# Designing a minibinder for a Methylococcus PilZ domain

What is the target? It is a PilZ domain-containing protein from Methylococcus, possibly shown as a single domain. Many PilZ domains bind the bacterial messenger cyclic di-GMP.

Target sequence: MSTKSVAAPEWATFCEEFSRQHRGWLVTTSIKDKLLAAENDMADVAEERCVVRDVRFRGLSFEPKDGSLSVSLGEGALQITQSIAEVTAIGLLEAGQGVHAGLRIDSTGHGAMILRFRAPARPERLDGLFTPWL

Starting minibinder, 69 residues: MSEREEFEEILATVLNLLKHAKGIGIELKVPKSPKFLKELYEEMKEFVRREGLHREVKLNGKIKFFSPN

Co-folded model of the target and the binder:
Amino acid sequence: MSTKSVAAPEWATFCEEFSRQHRGWLVTTSIKDKLLAAENDMADVAEERCVVRDVRFRGLSFEPKDGSLSVSLGEGALQITQSIAEVTAIGLLEAGQGVHAGLRIDSTGHGAMILRFRAPARPERLDGLFTPWL
Amino acid sequence: MSEREEFEEILATVLNLLKHAKGIGIELKVPKSPKFLKELYEEMKEFVRREGLHREVKLNGKIKFFSPN
Repeated sequence: MSTKSVAAPEWATFCEEFSRQHRGWLVTTSIKDKLLAAENDMADVAEERCVVRDVRFRGLSFEPKDGSLSVSLGEGALQITQSIAEVTAIGLLEAGQGVHAGLRIDSTGHGAMILRFRAPARPERLDGLFTPWL
Repeated sequence: MSEREEFEEILATVLNLLKHAKGIGIELKVPKSPKFLKELYEEMKEFVRREGLHREVKLNGKIKFFSPN
């Protein structure tokens, strides 16, 4: 598993393309708290809290004016929007080159929001265009 | 599925969100009647009070809650 960092000027465009590439994929979202300073950072001690499991991904948006990211999800008739403020990093999680496994969104004070796709795969090219950051 | 069964399924999802979504904002769009939404909202507020959660829950055509820290 590797993480590809998305450059900050490209976050809004990345979110738009990511949304098109993954609409309808089953995703589990979770929150991972920041480790306290000086805690054993070699141990996997950060608690990951599952927020929703195996719901349909509908989209992702980044708002440059306030630095927030929103994830849109569907579960039956229910539409859920999850937002995280003060985003500091967006990382694409890959299980192999081009195989999208999820997304990690870091923030200044709220830890990370993690999206994990149930079935990692190479996304279809929606319009045949090459995306230079993939 | 009856409306009561659907209400209970939605409520279970929402209560799980209230319990586990610390540090993020949540907005729910529920395409149901205002009466359905009001009942859901009242159950959410009671859960927050009963569990001692630090959540602010609002109802303004949609159900929103914020979980600081």

Where does the binder sit? On the target, strand residues R49 to V52 and Q79 to S83 line much of the site, with I31, I84 and M113 near one end and A77 and L78 near the other. Much of this surface is greasy, but R49 is positively charged, and exposed strand backbone offers hydrogen bonds. In the starting model, the binder's helix 1 lies over V51, V52, L78 and I80, while its strand 1 pairs with Q79, T81 and S83.

How are the mutants judged? Structures and effects alike are computed, not measured: each reported effect rests on how a structure prediction model scores the interface. Each mutant starts from the incumbent, the best design so far, and replaces it only if predicted to bind better.

## 1. I26V, L28V and K29R

What happens when three neighbors in the binder's strand 1 change together, I26V, L28V and K29R?

Prediction: the mutant is predicted to bind far worse, so the starting design remains the incumbent. Originally I26 lies against target Q82, L28 against L78 and I80, and K29 pairs with Q79. The mutant has no dependable pose to compare. Valine is smaller than isoleucine or leucine, so lost greasy contact may contribute.

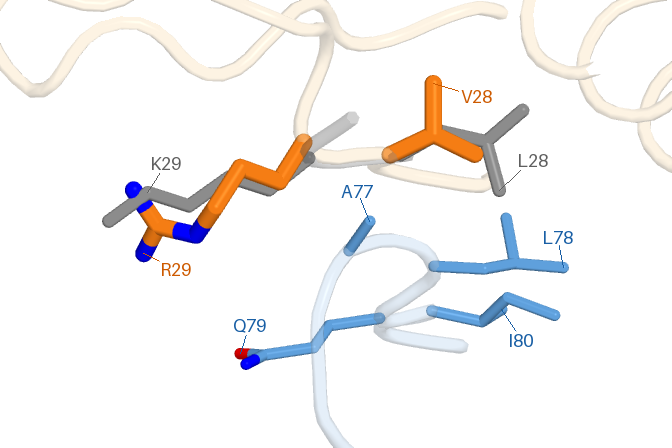
K29R and L28V near target A77, L78, Q79 and I80, with old side chains gray, new ones orange and target residues blue. Each close-up shows one of several predicted models, with close polar atoms joined by dashes; the description keeps to bonds found in a majority of the models.

## 2. L17A and H20N

How does the binder respond to L17A and H20N, both in helix 1?

Prediction: the mutant is predicted to bind better and becomes the incumbent. L17 covers target V51, V52 and I80; A17 only grazes the two valines. N20 keeps the backbone hydrogen bond to R49, lies against that residue, and adds a side-chain bond to the backbone of C50. This polar contact may offset the lost leucine surface, though the two mutations are not separated.

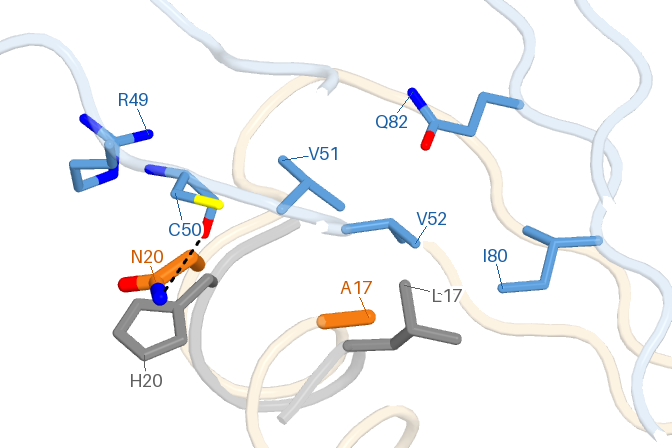
H20N and L17A beside target R49, C50, V51, V52, I80 and Q82.

## 3. T13Y and G25P

What do T13Y, in helix 1, and G25P, in strand 1, do to the incumbent?

Prediction: this pair is predicted to impair binding severely, and the incumbent stays. T13 rests on target L78, and G25 pairs backbone to backbone with S83. With both mutations, the model offers no reliable placement. Tyrosine is much larger than threonine, which may be hard to fit, but G25P could equally be responsible.

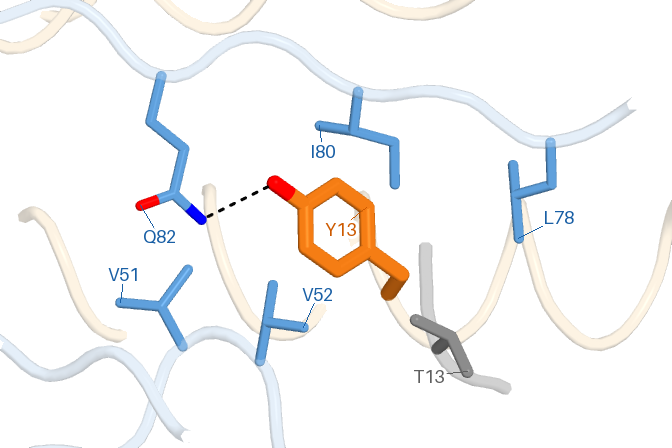
T13Y with target V51, V52, L78, I80 and Q82.

## 4. G23L and I24S

Can the loop before strand 1 take G23L and I24S?

Prediction: affinity is expected to be greatly reduced, so the incumbent is kept. G23 lightly meets target H110, while I24 fills a greasy patch of I31, I84 and M113 beside Q82. No trustworthy pose remains. Serine is small and polar, probably a poor substitute for isoleucine here, though G23L may also do harm.

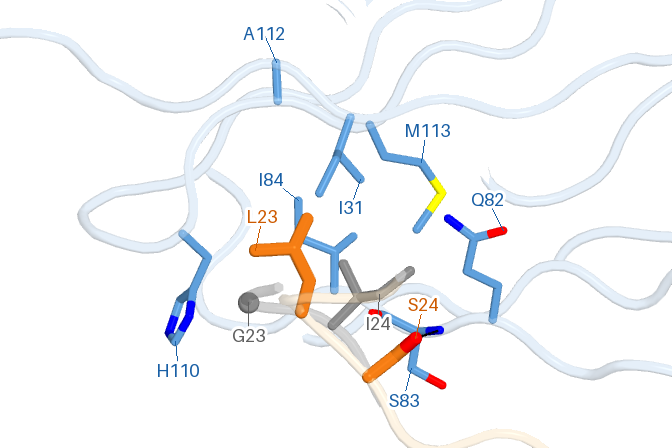
I24S and G23L near target I31, Q82, S83, I84, H110, A112 and M113.

## 5. A21L and G25D

What is the effect of A21L, in the loop after helix 1, combined with G25D in strand 1?

Prediction: the mutant is predicted to bind far worse and is set aside. A21 makes slight contact with target V51, and G25 pairs with S83. The new model gives no clear pose, so the fate of these contacts is unknown. Leucine's added bulk and aspartate's charge are both plausible problems.

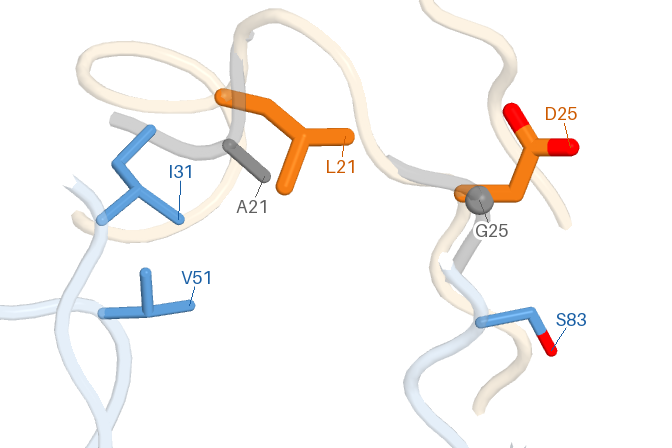
G25D and A21L near target I31, V51 and S83.

## 6. N20D and E27S

How does the incumbent fare with N20D in helix 1 and E27S in strand 1?

Prediction: binding is predicted to be far worse, and the incumbent is unchanged. D20 still lies against target R49 but loses both the backbone bond to R49 and the side-chain bond to C50's backbone. S27 keeps its pairing with T81. Aspartate's negative charge may suit the spot less well than asparagine's neutral polarity, even beside an arginine.

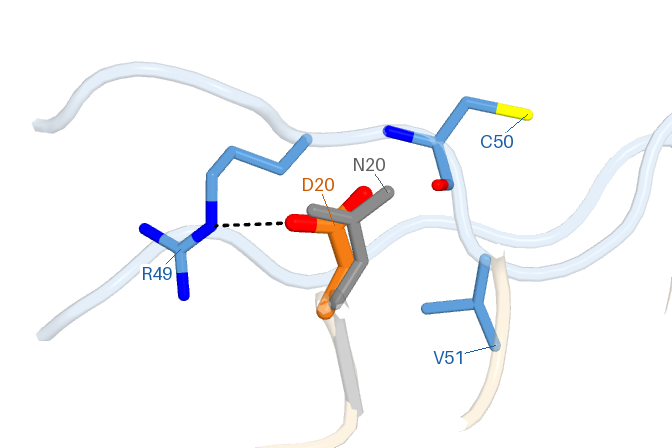
N20D beside target R49, C50 and V51.

## 7. G25T, L37K and S67D

What follows from G25T in strand 1, L37K in helix 2 and S67D in a distant loop?

Prediction: together they are predicted to improve binding, giving a new incumbent. T25 preserves the pairing with target S83, and nearby G23 gains a backbone bond to H110. Positions 37 and 67 have no steady target contact before or after. The contacts do not show which mutation matters most.

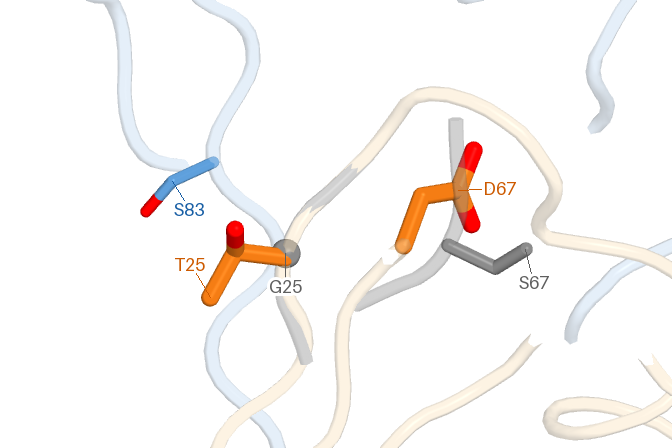
G25T and S67D, with target S83 drawn.

## 8. N16Y and L28Y

What do two tyrosines do, N16Y in helix 1 and L28Y in strand 1?

Prediction: the mutant is expected to have greatly reduced affinity, and the incumbent holds. Y16 rests on target C50 and V51 instead of hydrogen bonding to their backbone. Y28 leaves L78 and I80 for A77. The pose slides, T13 and V14 lose L78, and G23 now pairs with S83. Tyrosine is bulkier and more polar than leucine, a possible reason for the shift.

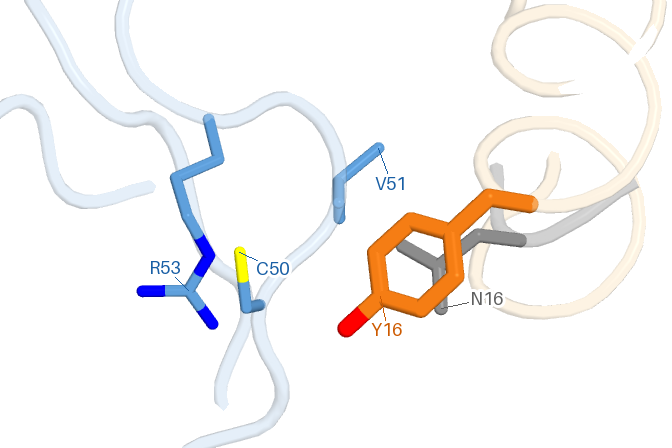
N16Y near target C50, V51 and R53.

## 9. N20H, E27P and K29R

Does the incumbent tolerate N20H in helix 1 with E27P and K29R in strand 1?

Prediction: it is predicted to bind far worse, so none of the three is carried forward. N20 bonds to target R49 and C50, E27 pairs with T81, and K29 pairs with Q79. The mutant yields no convincing pose. Histidine is larger than asparagine, but the contacts cannot single out a cause.

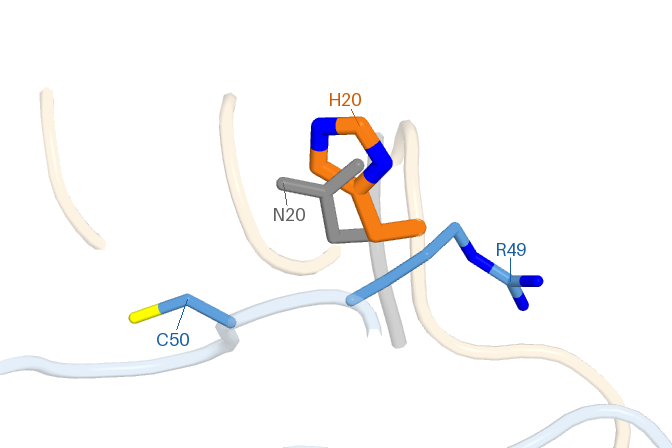
N20H beside target R49 and C50.

## 10. I10L, A17L and I24H

What becomes of the interface with I10L and A17L in helix 1 and I24H in the loop?

Prediction: the trio is predicted to impair binding badly, leaving the incumbent in place. L10 now scarcely meets target L78, while L17 regains V51, V52 and I80. H24 rests on I31, I84 and M113, with side-chain bonds to Q82 and H110's backbone. Yet T13 and V14 lose L78. Histidine's polarity may fit poorly in this greasy patch, despite the added bonds.

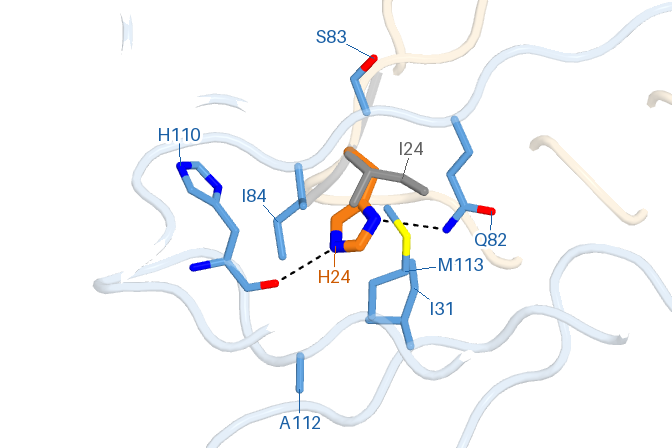
I24H near target I31, Q82, S83, I84, H110, A112 and M113.

## 11. N20F and A21I

How does the end of helix 1 and the loop after it respond to N20F and A21I?

Prediction: affinity is expected to fall sharply, and the incumbent remains. N20 bonds to target R49 and C50; A21 rests on V51. No dependable pose survives for comparison. Phenylalanine's side chain cannot form N20's hydrogen bond, a likely cost, though the bulkier I21 may contribute.

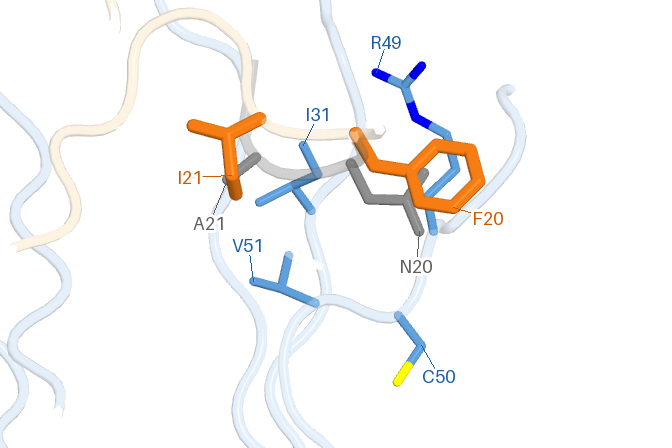
N20F and A21I near target I31, R49, C50 and V51.

## 12. A17L, T25G and K38E

What if A17L in helix 1 and T25G in strand 1 restore two starting residues, with K38E added in helix 2?

Prediction: the mutant is predicted to bind worse, so the incumbent is retained. L17 again covers target V51, V52 and I80, and G25 still pairs with S83. However, N16 and N20 lose their side-chain bonds to C50's backbone, and V14 loses L78. The extra greasy contact apparently does not repay these losses. E38 has no steady target contact.

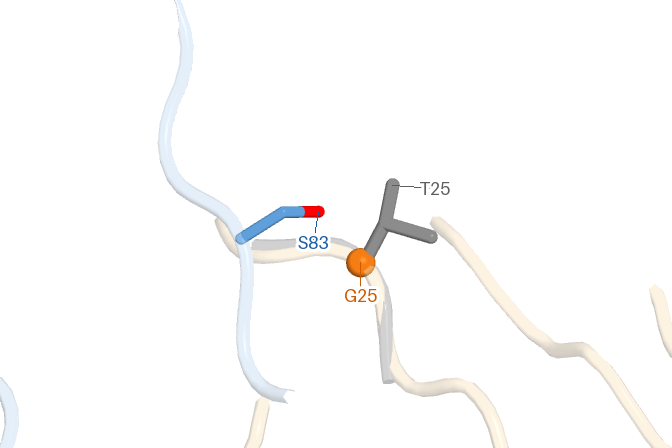
T25G, with target S83 drawn.

## 13. A21M and E27N

Can A21M, in the loop, and E27N, in strand 1, be accommodated together?

Prediction: this mutant is predicted to bind far worse and is dropped. M21 loses A21's contact with target V51, while N27 keeps the backbone pairing with T81. Methionine is considerably larger than alanine and may not fit, but E27N cannot be excluded as a cause.

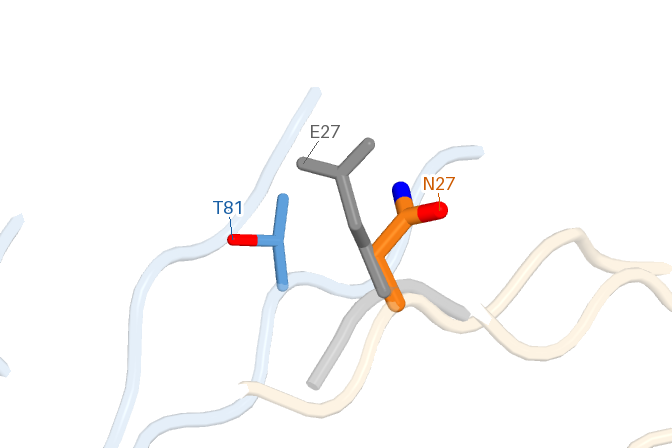
E27N beside target T81.

## 14. E6L, A17F and I24W

What do larger greasy side chains do at three places, E6L and A17F in helix 1 and I24W in the loop?

Prediction: binding is predicted to be much worse, and the incumbent stands. L6 gains target A77, F17 rests on V51, and W24 spans I31, I84, A112 and M113, with a side-chain bond to H110's backbone. Meanwhile T13 and V14 lose L78, and G23 loses its bond to H110. The aromatic bulk may disturb more than it adds.

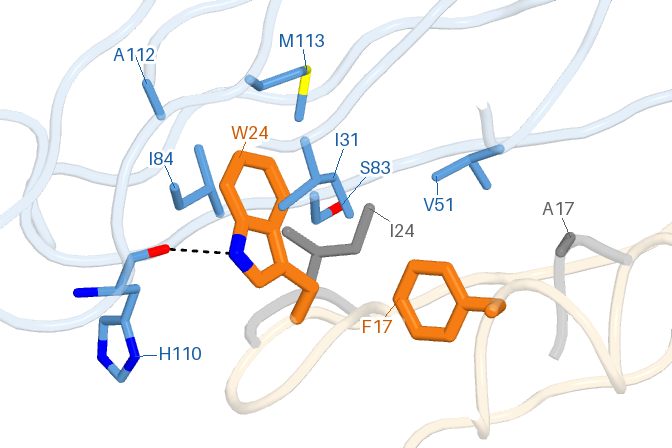
I24W and A17F near target I31, V51, S83, I84, H110, A112 and M113.

## 15. A21Y and I24V

How does the loop handle A21Y together with I24V?

Prediction: the pair is expected to reduce affinity greatly, so the incumbent stays. Y21 reaches target I31, V51, Q82 and S83, even bonding to S83's backbone. V24 keeps only Q82. The pose slides: T25 now pairs with T81 instead of S83, and N20 loses C50. Tyrosine's size may force this shift, while the smaller valine fills less space.

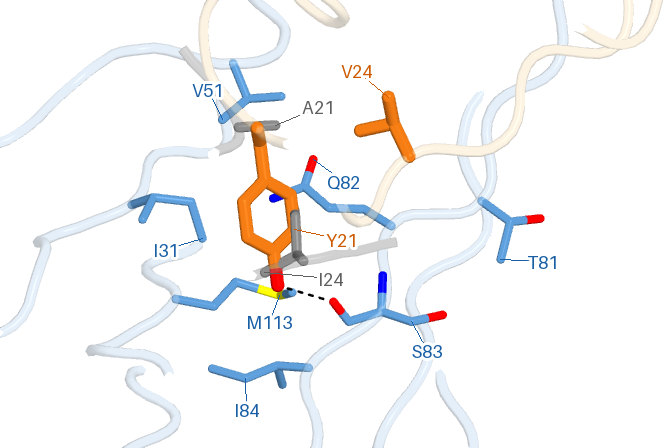
A21Y and I24V near target I31, V51, T81, Q82, S83, I84 and M113.

## 16. N16Y and K32F

What happens when N16Y returns in helix 1, now with K32F in the loop after strand 1?

Prediction: the mutant is predicted to bind about as well as the incumbent, which is therefore kept. Y16 swaps hydrogen bonds to the backbone of target C50 and V51 for contact with the same residues. F32 loses a slight touch on A77, and T13 and V14 lose L78. Tyrosine's larger aromatic surface may compensate for the lost bonds.

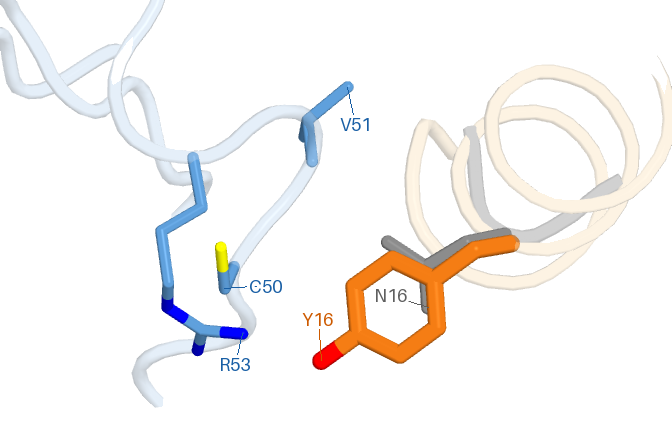
N16Y near target C50, V51 and R53.

## 17. A21G and E43K

What is the result of A21G in the loop and E43K in helix 2?

Prediction: the mutant is predicted to bind better and becomes the new incumbent. G21 only skims target R49 and V51, where A21 rests on V51. K43, like E43, has no steady target contact. Glycine's smaller size may ease a tight spot, although any contribution from E43K is unresolved.

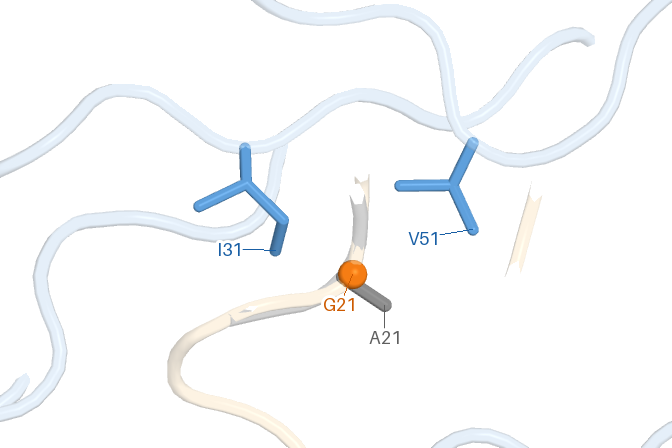
A21G near target I31 and V51.

## 18. A17L and K22R

How does the incumbent respond to A17L in helix 1 and K22R in the following loop?

Prediction: the combination is predicted to impair binding, so the incumbent is kept. L17 covers target V51, V52 and I80. R22 forms a salt bridge with D33 and a backbone bond to R49, but its positive charge also lies close to R49's. That repulsion may offset the gains. I26 also loses Q82.

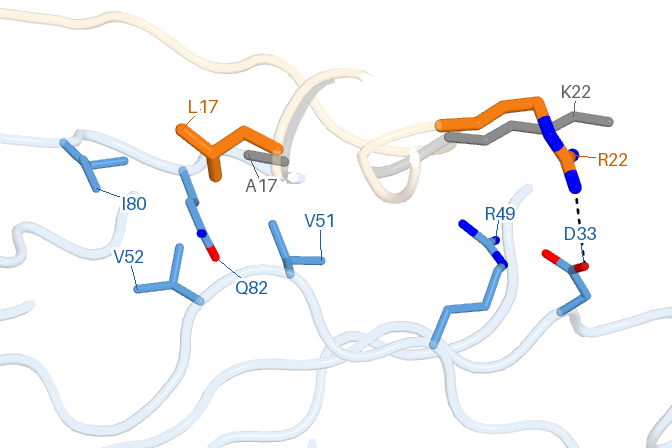
K22R and A17L near target D33, R49, V51, V52, I80 and Q82.

## 19. I26H and E27L

What do I26H and E27L do side by side in strand 1?

Prediction: the mutant is predicted to bind worse, and the incumbent remains. H26 gives up target Q82 for faint contact with I80 and T81. L27 loses the backbone pairing with T81. E6 and I10 gain A77, but I24 loses I84 and L28 loses L78. The lost pairing is a likely cost, though the mutations are not separated.

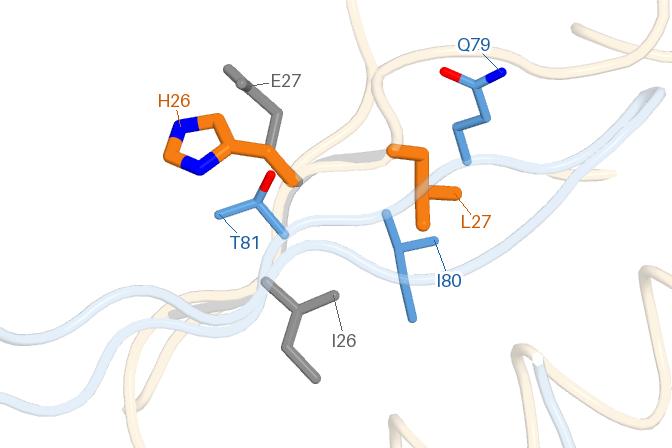
I26H and E27L near target Q79, I80 and T81, with the old binder laid onto the new pose.

## What does this target want from a binder?

The last incumbent is the overall best, predicted to bind far better than the start. It carries L17A, H20N, A21G, G25T, L37K, E43K and S67D.

Final sequence: MSEREEFEEILATVLNALKNGKGITIELKVPKSPKFKKELYEKMKEFVRREGLHREVKLNGKIKFFDPN

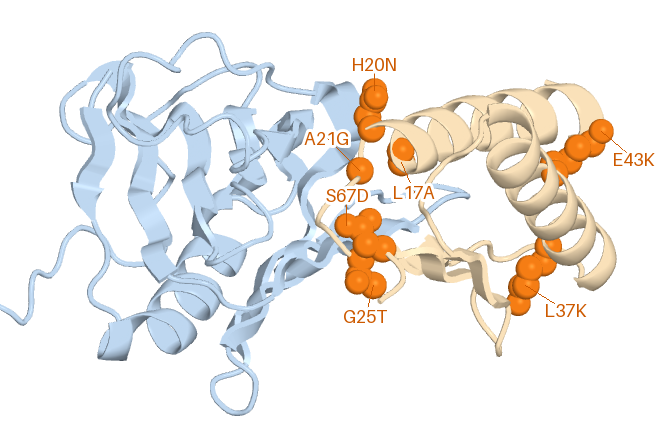
The whole final complex, with the target pale blue, the binder pale orange and side chains that differ from the start as orange spheres.

Which positions carry the interface? The predictions favor a greasy loop residue at I24, against target I31, I84 and M113; serine, histidine, tryptophan and valine all appear in much weaker mutants. In strand 1, I26 and L28 supply greasy contact, while positions 25, 27 and 29 pair with the target's backbone. Threonine suits position 25 in the best design. Keeping the pairing at 27 is not enough, since mutants with serine or asparagine there still fare badly.

In helix 1, I10, T13 and V14 meet L78. N20 is the favored small, neutral, polar residue beside R49 and C50; mutants with aspartate, histidine or phenylalanine there are all far weaker. N16 bonds well, but tyrosine may also serve.

What is best avoided? Bulk at position 21, where glycine is favored, and larger greasy residues at 17, where alanine is favored even though leucine touches more of the target. Proline in strand 1 and extra positive charge near R49 also look risky. Most of these mutations are tried in company, so each lesson is a lean, not a proof.